# Mutating a nanobody against dihydrofolate reductase

Target, dihydrofolate reductase: MKMIAAVGRNYEIGRGNELPWRCPSELKLFRELTTNATVVMGRKTMESLKRPLPERHNVVLTRSSGFMPNGFYPATMDDVMQLDSPVWVIGGAQIYSLFLPHVEELWLSHMGVDVPDSDAHFPRQMMRNLGFFPVLTAHTQRVTEDEPGFQQIVYRRW

Starting nanobody (VHH): QVQLVESGGGLVQAGGSLTLSCVASGRTSSIVNMGWFRQAPGKEREFVAAIVLSSGLTNYADSVKGRFTISRDDAKNTVYLQMNSLKPEETAVYYCAALTATIRGPIATFSDYWGQGTQVTVSS

Computed backbone of the complex, before any changes:
Amino acid sequence: MKMIAAVGRNYEIGRGNELPWRCPSELKLFRELTTNATVVMGRKTMESLKRPLPERHNVVLTRSSGFMPNGFYPATMDDVMQLDSPVWVIGGAQIYSLFLPHVEELWLSHMGVDVPDSDAHFPRQMMRNLGFFPVLTAHTQRVTEDEPGFQQIVYRRW
Amino acid sequence: QVQLVESGGGLVQAGGSLTLSCVASGRTSSIVNMGWFRQAPGKEREFVAAIVLSSGLTNYADSVKGRFTISRDDAKNTVYLQMNSLKPEETAVYYCAALTATIRGPIATFSDYWGQGTQVTVSS
């Protein structure tokens, strides 16, 4: 099981159910990494999408067996733990906290931005307590006129 | 295709010191991380120490901090575990581990490799 997130300098991940930055280059990496995989999300993340992420199996963590929008598939925690690889947990904050103990690879894009009015954060302290350790710098992008710079780091725990 | 060979295990009295070595061979350029684990009889294998080869960043289990030191010699493809102030409960088989990464575009694939282990016995 893998997890992917983009974080600000203080591990900010959102503001008012939106990304607090615009970075198409980081979204391209996200798409390339998760294409042809299962993606696992919370209800708020599903609601922030206009449609299911293309070329991916879009799973929403819920205890409800009720109707889902077309292209989204409900699952319980037990259902998610039985999914075949590759599986990516894509957020939001509560989903990151719930799944982090079960994740082997954590992919963080460290965005070169501050978001002082952020209302959602990646669980940084839990990440440290579980012993996630940086093992690879996968991608580096310098700031441009149009986009923030970022560094994508892969963390593993043994 | 990475092989790991540990050496340096043996019998030592409590409070003593021992240095373990692990030599990597094969496709060593793909190794991103190396470390040490240990397994005592009837227990699960547990993490001891690790080093990120690109940065030299180290991590230690709380039980060994300040007593054990992991280091490397890149020219010899070797990592070392210096163990000081050894305790009888640290009697175990010590395993070297390596993590490899293969990168194709944005995708990284990781593989774990393990040595055969070396016995460390700490007598009181």
């Amino acid at each position: 099981m893998k997890m992917i997130a983009a974080v600000g300098r203080n591990y900010e991940i959102g503001r008012g159910n939106e990304l607090p930055w615009r970075c198409p280059s980081e979204l391209k990496l996200f798409r390339e990494l998760t294409t042809n995989a299962t993606v696992v999300m919370g209800r708020k993340t599903m609601e922030s999408l206009k449609r299911p992420l293309p070329e991916r199996h879009n799973v929403v963590l819920t205890r409800s067996s009720g109707f889902m929008p077309n292209g989204f598939y409900p699952a319980t925690m037990d259902d998610v733990m039985q999914l075949d690889s590759p599986v990516w947990v894509i957020g939001g904050a509560q989903i990151y906290s719930l799944f982090l103990p079960h994740v082997e690879e954590l992919w963080l894009s460290h965005m070169g931005v501050d978001v002082p009015d952020s209302d959602a954060h990646f669980p940084r302290q839990m990440m440290r307590n579980l012993g996630f350790f940086p093992v690879l710098t996968a991608h580096t992008q310098r700031v441009t006129e149009d986009e923030p710079g970022f560094q994508q780091i892969v963390y593993r725990r043994w | 295709q990475v092989q790991l060979v540990e050496s340096g295990g043996g019998l030592v009295q409590a409070g003593g010191s021992l240095t373990l070595s692990c030599v990597a061979s094969g496709r060593t350029s793909s190794i991103v991380n190396m470390g040490w684990f240990r397994q005592a009889p009837g227990k699960e294998r547990e993490f001891v120490a690790a080093i990120v080869l690109s940065s030299g960043l180290t991590n230690y289990a709380d039980s060994v901090k300040g007593r054990f030191t992991i280091s490397r010699d890149d020219a010899k493809n070797t990592v070392y575990l210096q163990m000081n102030s050894l305790k009888p409960e640290e009697t175990a088989v010590y395993y070297c581990a390596a993590l490899t990464a293969t990168i194709r575009g944005p995708i990284a694939t990781f593989s774990d490799y393990w040595g055969q282990g070396t016995q460390v016995t700490v007598s009181s």

The site on the target comprised helix residues L29, E32 and L33, strand residues E105, W107, F133, P134, V135, L136, V154 and R156, and the loop residue W158. Numbering runs sequentially along each chain, with no antibody scheme. All structures and binding changes here were computed, and none was observed experimentally. Every mutation was in the nanobody and was made on the best design so far.

## Trial 1: N59→S

With N59→S in CDR2, binding would probably have been compromised, so the starting design stayed. N59 had packed against the target's F133, whereas the serine variant could not be placed confidently. The shorter side chain may have covered too little of that ring.

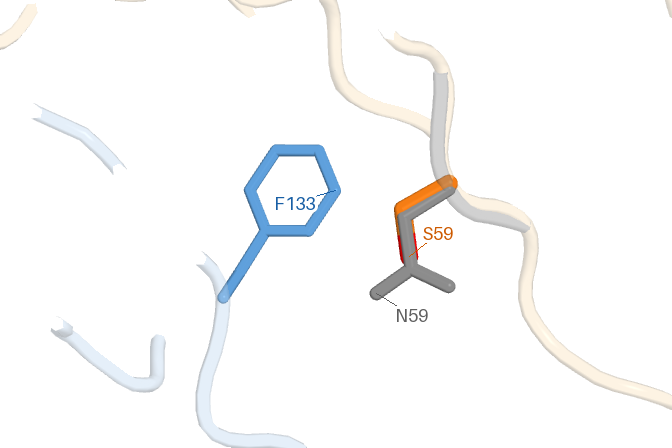
N59→S near the target's F133, with the variant laid onto the earlier design's pose, the old side chain gray, the new one orange and target residues blue. Each close-up shows one of several predicted models, with close polar atoms joined by dashes; the text goes by what most predictions agree on, which may be fewer bonds.

## Trial 2: D112→K

Relative to the starting design, predicted binding improved greatly with D112→K in CDR3, and the mutation was carried forward. The aspartate had formed a salt bridge with the target's R156. Lysine bridged to the target's E104 instead and lay against W158. Its long hydrocarbon stem suits an aromatic neighbor, and the new contacts apparently outweighed having a positive charge close to R156.

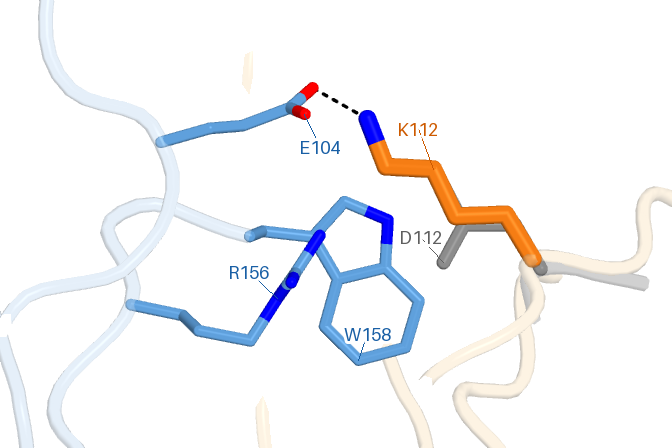
D112→K with the target's E104, R156 and W158.

## Trial 3: N59→Y

The N59→Y variant was dropped, with far worse predicted binding than the best design so far. Asparagine had rested on the target's F133, but tyrosine yielded no reliable pose in this background, leaving no contacts to explain the result.

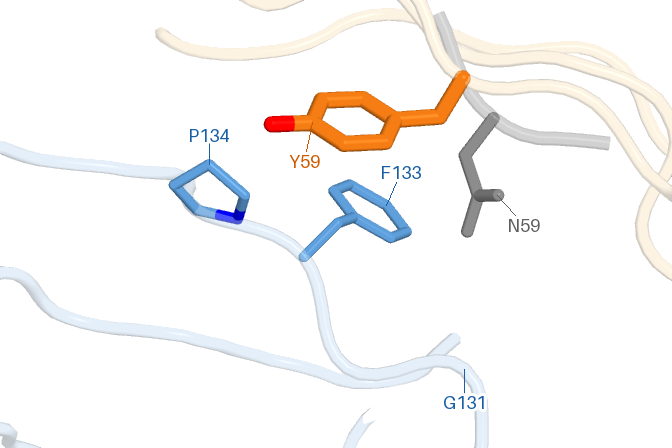
N59→Y with the target's G131, F133 and P134.

## Trial 4: P106→R

Had P106→R been adopted in CDR3, binding would probably have suffered badly. Proline had sat against the target's helix at E32. Arginine might seem a natural partner for that glutamate, yet the modelled complex became uncertain. Proline restricts the backbone, so removing it may have loosened the loop.

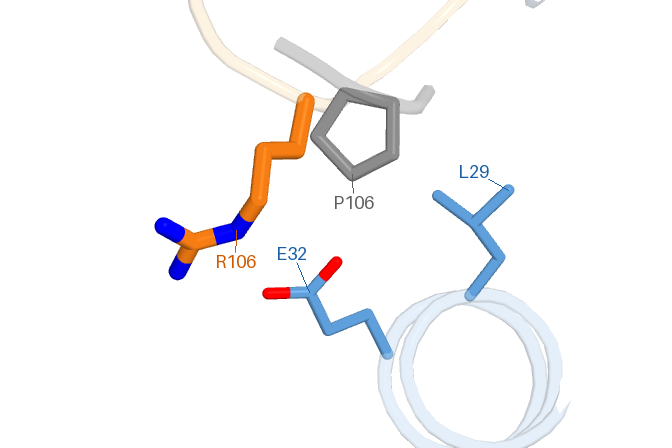
P106→R near the target's L29 and E32, laid onto the earlier design's pose.

## Trial 5: V32→L

Against the best design so far, predicted binding deteriorated sharply with V32→L in CDR1. The nanobody's valine had only grazed the target's V135, and leucine gave no trustworthy pose. Such a light contact did not necessarily mean there was room to fill.

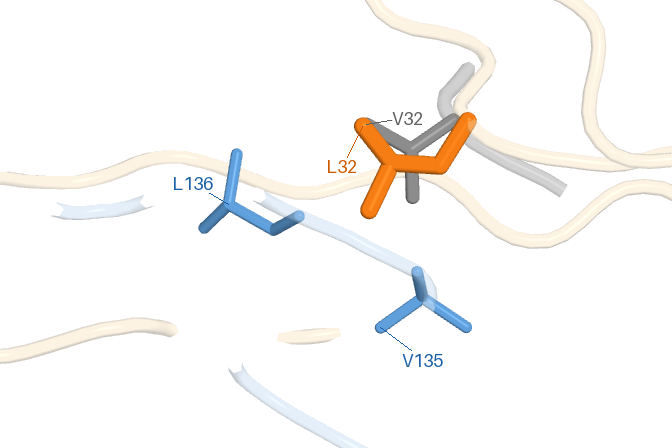
V32→L with the target's V135 and L136.

## Trial 6: V32→F

The V32→F variant was discarded, as it was predicted to bind far worse. The slight touch on the target's V135 again gave way to an uncertain complex. With two larger hydrophobic residues faring alike, crowding or a change in CDR1's shape seemed plausible.

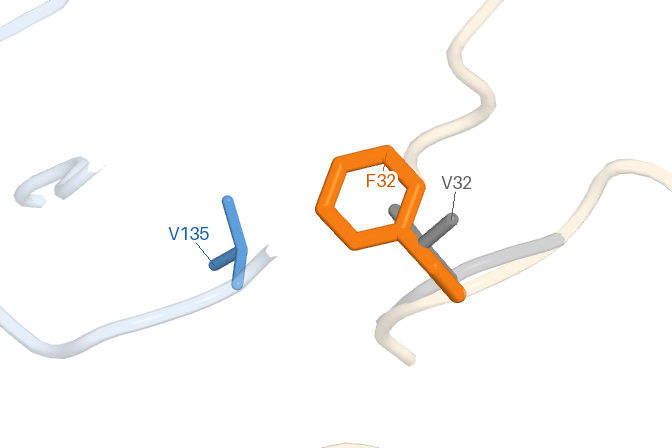
V32→F near the target's V135, laid onto the earlier design's pose.

## Trial 7: A98→D

With A98→D in CDR3, binding would likely have been severely compromised. Alanine had just brushed the target's W158, and the aspartate variant had no dependable placement. A carboxylate is costly to shield from water, which may have mattered at the loop's base, between the nanobody's nonpolar A97 and L99.

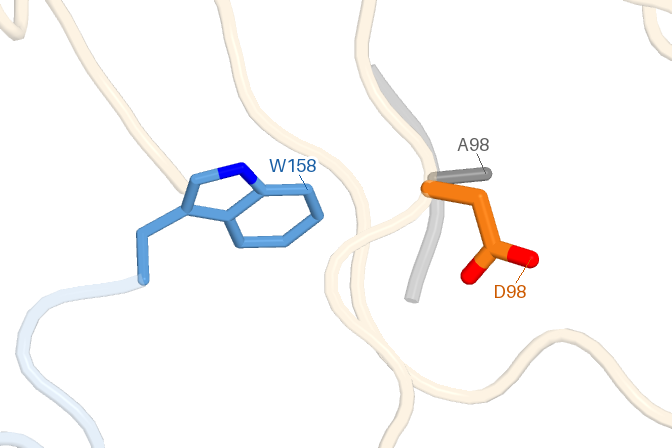
A98→D near the target's W158, laid onto the earlier design's pose.

## Trial 8: L57→A

Compared with the best design so far, predicted binding declined with L57→A in CDR2, so leucine stayed. It had packed against the target's P134, while alanine made no consistent contact. A methyl group was presumably too short to reach the proline ring.

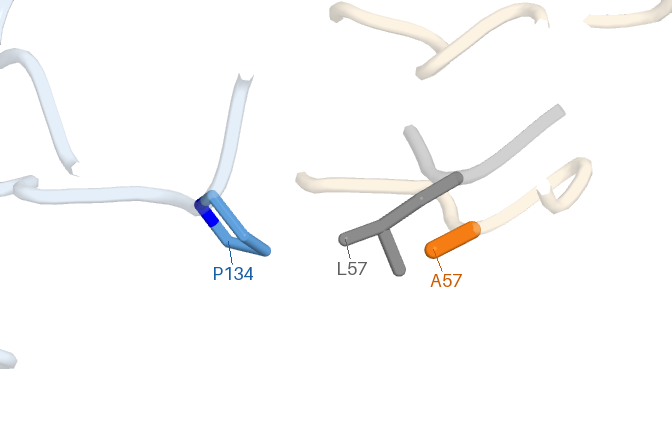
L57→A with the target's P134.

## Trial 9: N33→A

The N33→A variant, in CDR1, was a keeper, predicted to bind far better than the best design so far. The nanobody's asparagine had pressed against the target's F133, V135 and W158, whereas alanine kept only W158. The likely benefit was removing a polar amide from hydrophobic surroundings, where its hydrogen bonding needs would be hard to meet. Subsequent trials carried both N33→A and D112→K.

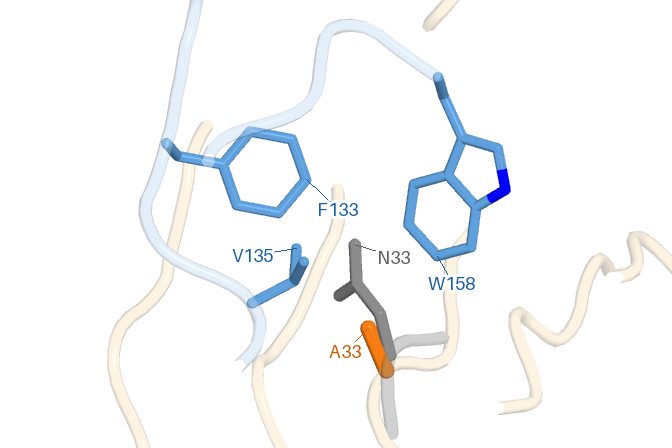
N33→A with the target's F133, V135 and W158.

## Trial 10: P106→R

If P106→R had been kept on this new background, binding would probably have been much weaker. Where proline had touched the target's E32, arginine packed against both E32 and L33 and formed a salt bridge with E32.

Elsewhere, the nanobody's V32 gained packing on the target's V135, and its A33 and L99 on F133. However, its A50 lost F133 and its K112 lost the bridge to E104. The interface seemed to have shifted, at a cost the new ion pair did not repay.

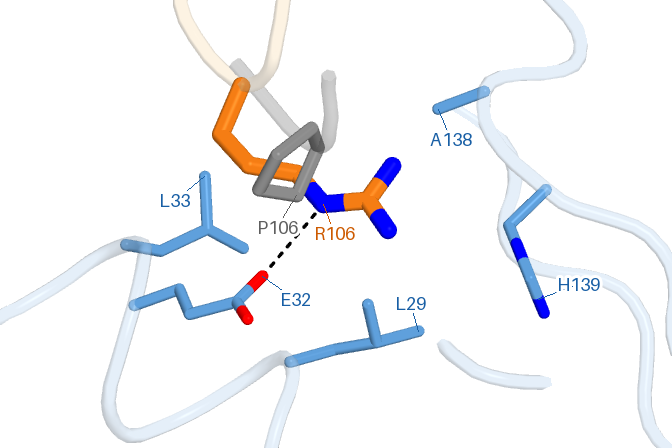
P106→R with the target's L29, E32, L33, A138 and H139.

## Trial 11: G35→S

Relative to the best design so far, predicted binding worsened with G35→S in CDR1, and glycine was retained. It had scarcely touched the target's W158. Serine packed against that ring, as did the nanobody's F47, but A97 lost its contact with W158 and A50 lost the target's F133. Even a small side chain here may have disturbed how the tryptophan was seated.

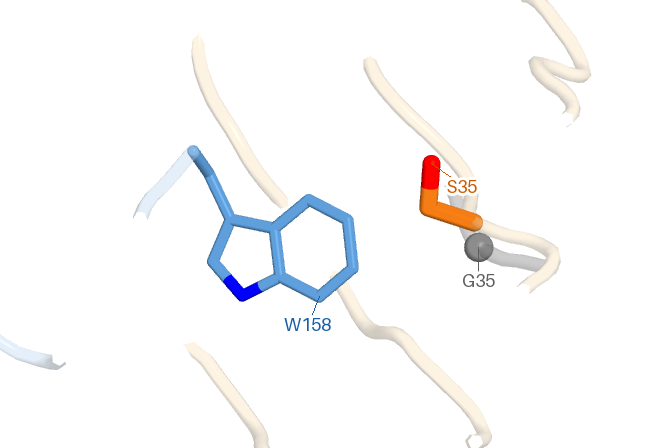
G35→S with the target's W158.

## Trial 12: M34→F

The M34→F variant, in CDR1, brought no real predicted gain or loss and was not kept. Both residues only skimmed the target's W158, although the nanobody's A50 stopped packing on it. This position usually points into a nanobody's core, which could explain the indifference.

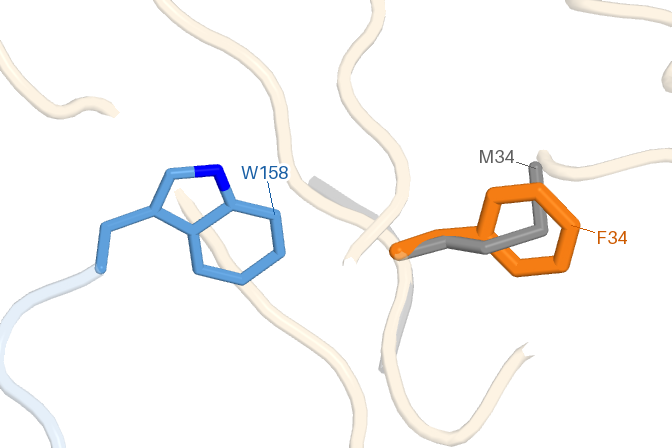
M34→F with the target's W158.

## Trial 13: A101→K

With A101→K in CDR3, binding would probably have fallen steeply. Alanine had lightly touched the target's L136, and the lysine variant could not be positioned with confidence. Bulk or charge beside that hydrophobic residue could have been responsible.

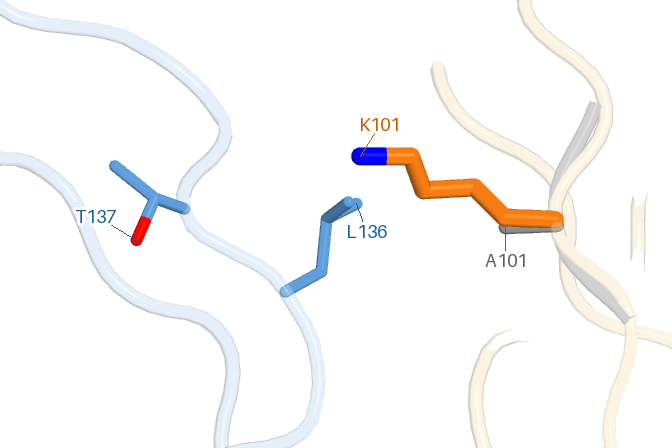
A101→K near the target's L136 and T137, laid onto the earlier design's pose.

## Trial 14: P106→K

Against the best design so far, predicted binding dropped heavily with P106→K. Lysine extended proline's contact with the target's E32 to L33, without a salt bridge. The nanobody's V32, A33 and I103 gained packing on the target's V135, F133 and A138, respectively.

As with arginine, the nanobody's A50 lost F133 and its K112 lost the bridge to E104. The repeated pattern suggested that proline helped hold CDR3 in a favorable shape, though only long, positive replacements were tried.

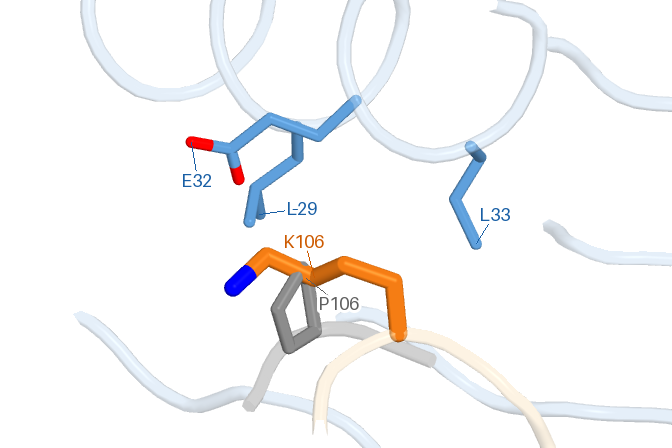
P106→K with the target's L29, E32 and L33.

## Trial 15: A101→Y

The A101→Y variant was set aside, with far poorer predicted binding. Alanine's faint contact with the target's L136 was replaced by no credible pose. Since uncharged tyrosine fared like lysine, size was the simpler explanation for both.

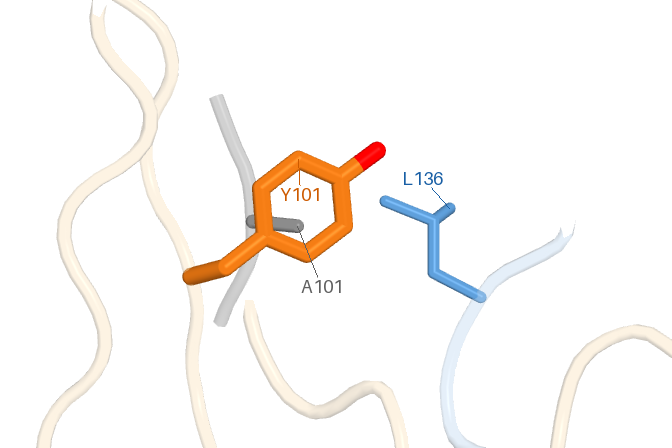
A101→Y with the target's L136.

## Trial 16: V32→A

Had V32→A been adopted, binding would likely have weakened. Alanine, like the nanobody's original valine, only grazed the target's V135, so the contacts did not explain the difference. With smaller and larger residues both disfavored, valine may have been the size that best supported CDR1.

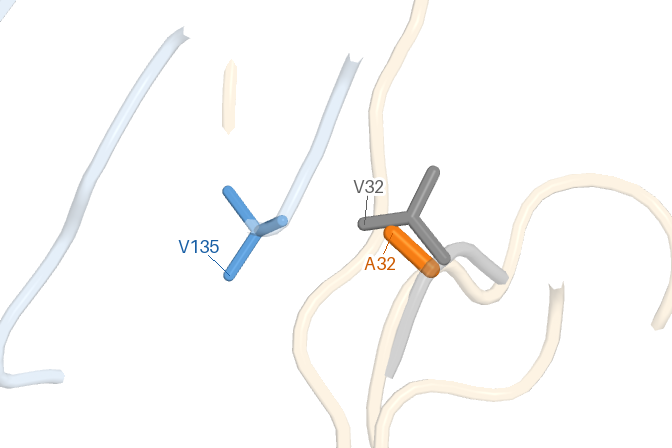
V32→A with the target's V135.

## Trial 17: N59→Y

Relative to the best design so far, predicted binding improved with N59→Y, and the mutation was carried forward. In this background, asparagine had only brushed the target's G131 and F133. Tyrosine packed against F133 and P134, while the nanobody's L57 gave up P134. An aromatic ring is well suited to lying against phenylalanine and proline.

The same mutation had been predicted to bind far worse in trial 3, and the backgrounds differed only by N33→A. Perhaps alanine allowed a seating around F133 that could accommodate tyrosine.

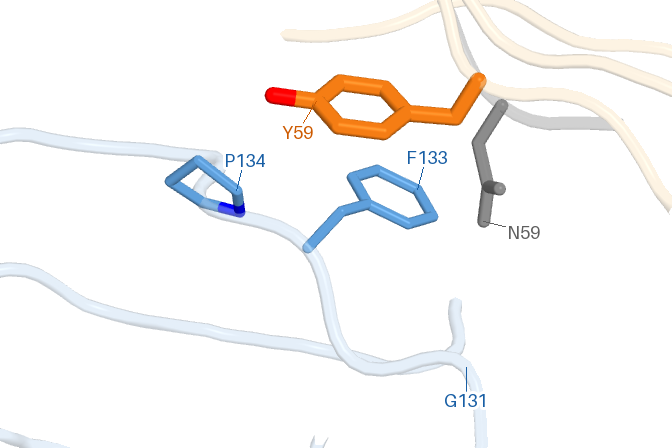
N59→Y with the target's G131, F133 and P134.

## Trial 18: I107→F

The I107→F variant, in CDR3, was predicted to bind about as well as the best design so far and was not retained. The nanobody's isoleucine had lightly touched the target's L33 and W107, while phenylalanine packed on L33 alone. Firmer contact with the helix apparently added little overall.

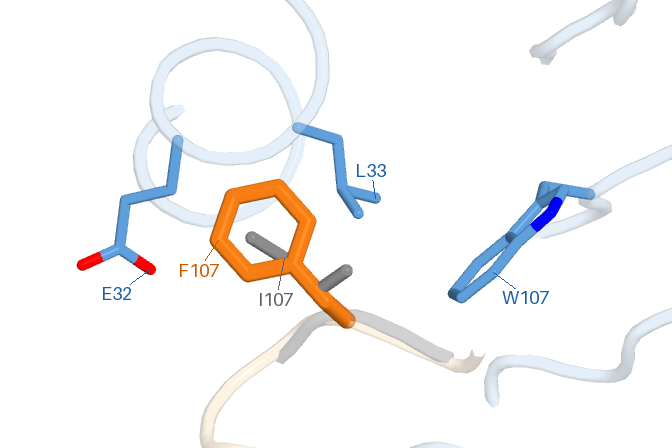
I107→F with the target's E32, L33 and W107.

## The final design and what the target wants

The best design overall combined N33→A, N59→Y and D112→K. It had a confidently modelled interface and was predicted to bind far better than the start.

Final nanobody: QVQLVESGGGLVQAGGSLTLSCVASGRTSSIVAMGWFRQAPGKEREFVAAIVLSSGLTYYADSVKGRFTISRDDAKNTVYLQMNSLKPEETAVYYCAALTATIRGPIATFSKYWGQGTQVTVSS

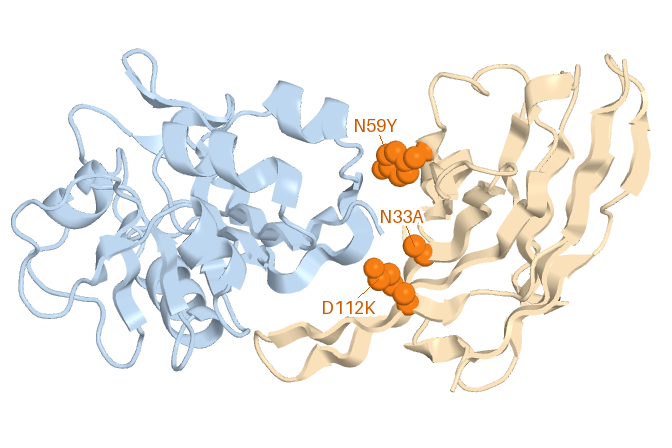
The whole final complex, with the target pale blue, the nanobody pale orange and side chains that differ from the start as orange spheres.

The predictions favored a largely hydrophobic surface around the target's W158 and F133. The nanobody's A33, F37, A50, A97, L99, K112 and W114 surrounded W158, while its A50, V52 and Y59 covered F133, with Y59 also reaching P134. In CDR3, L99, I103 and F110 covered the target's V135 and L136 between them, and F110 also met E105, V154 and R156. The nanobody's A108 lay on the target's W107, and its P106 on E32. Several of these residues were never mutated, so their importance rested on modelled contacts alone.

On the nanobody, the preferred choices were a small nonpolar residue at 33, tyrosine at 59 when paired with that alanine, and lysine over aspartate at 112. In the final model, K112 still packed on the target's W158 and remained close to R156, but its bridge to E104 was no longer evident, so that ion pair may not have been essential.

The predictions also favored keeping the nanobody's V32, G35, A98, A101 and P106, along with L57, which was tested only before tyrosine was adopted at 59. Phenylalanine at 34 or 107 made little difference. The changes to avoid were resizing 32, adding bulk at 35 or 101, shortening 57 or 59, putting an acid at 98, and trading P106 for a long basic residue, even one able to pair with the target's E32.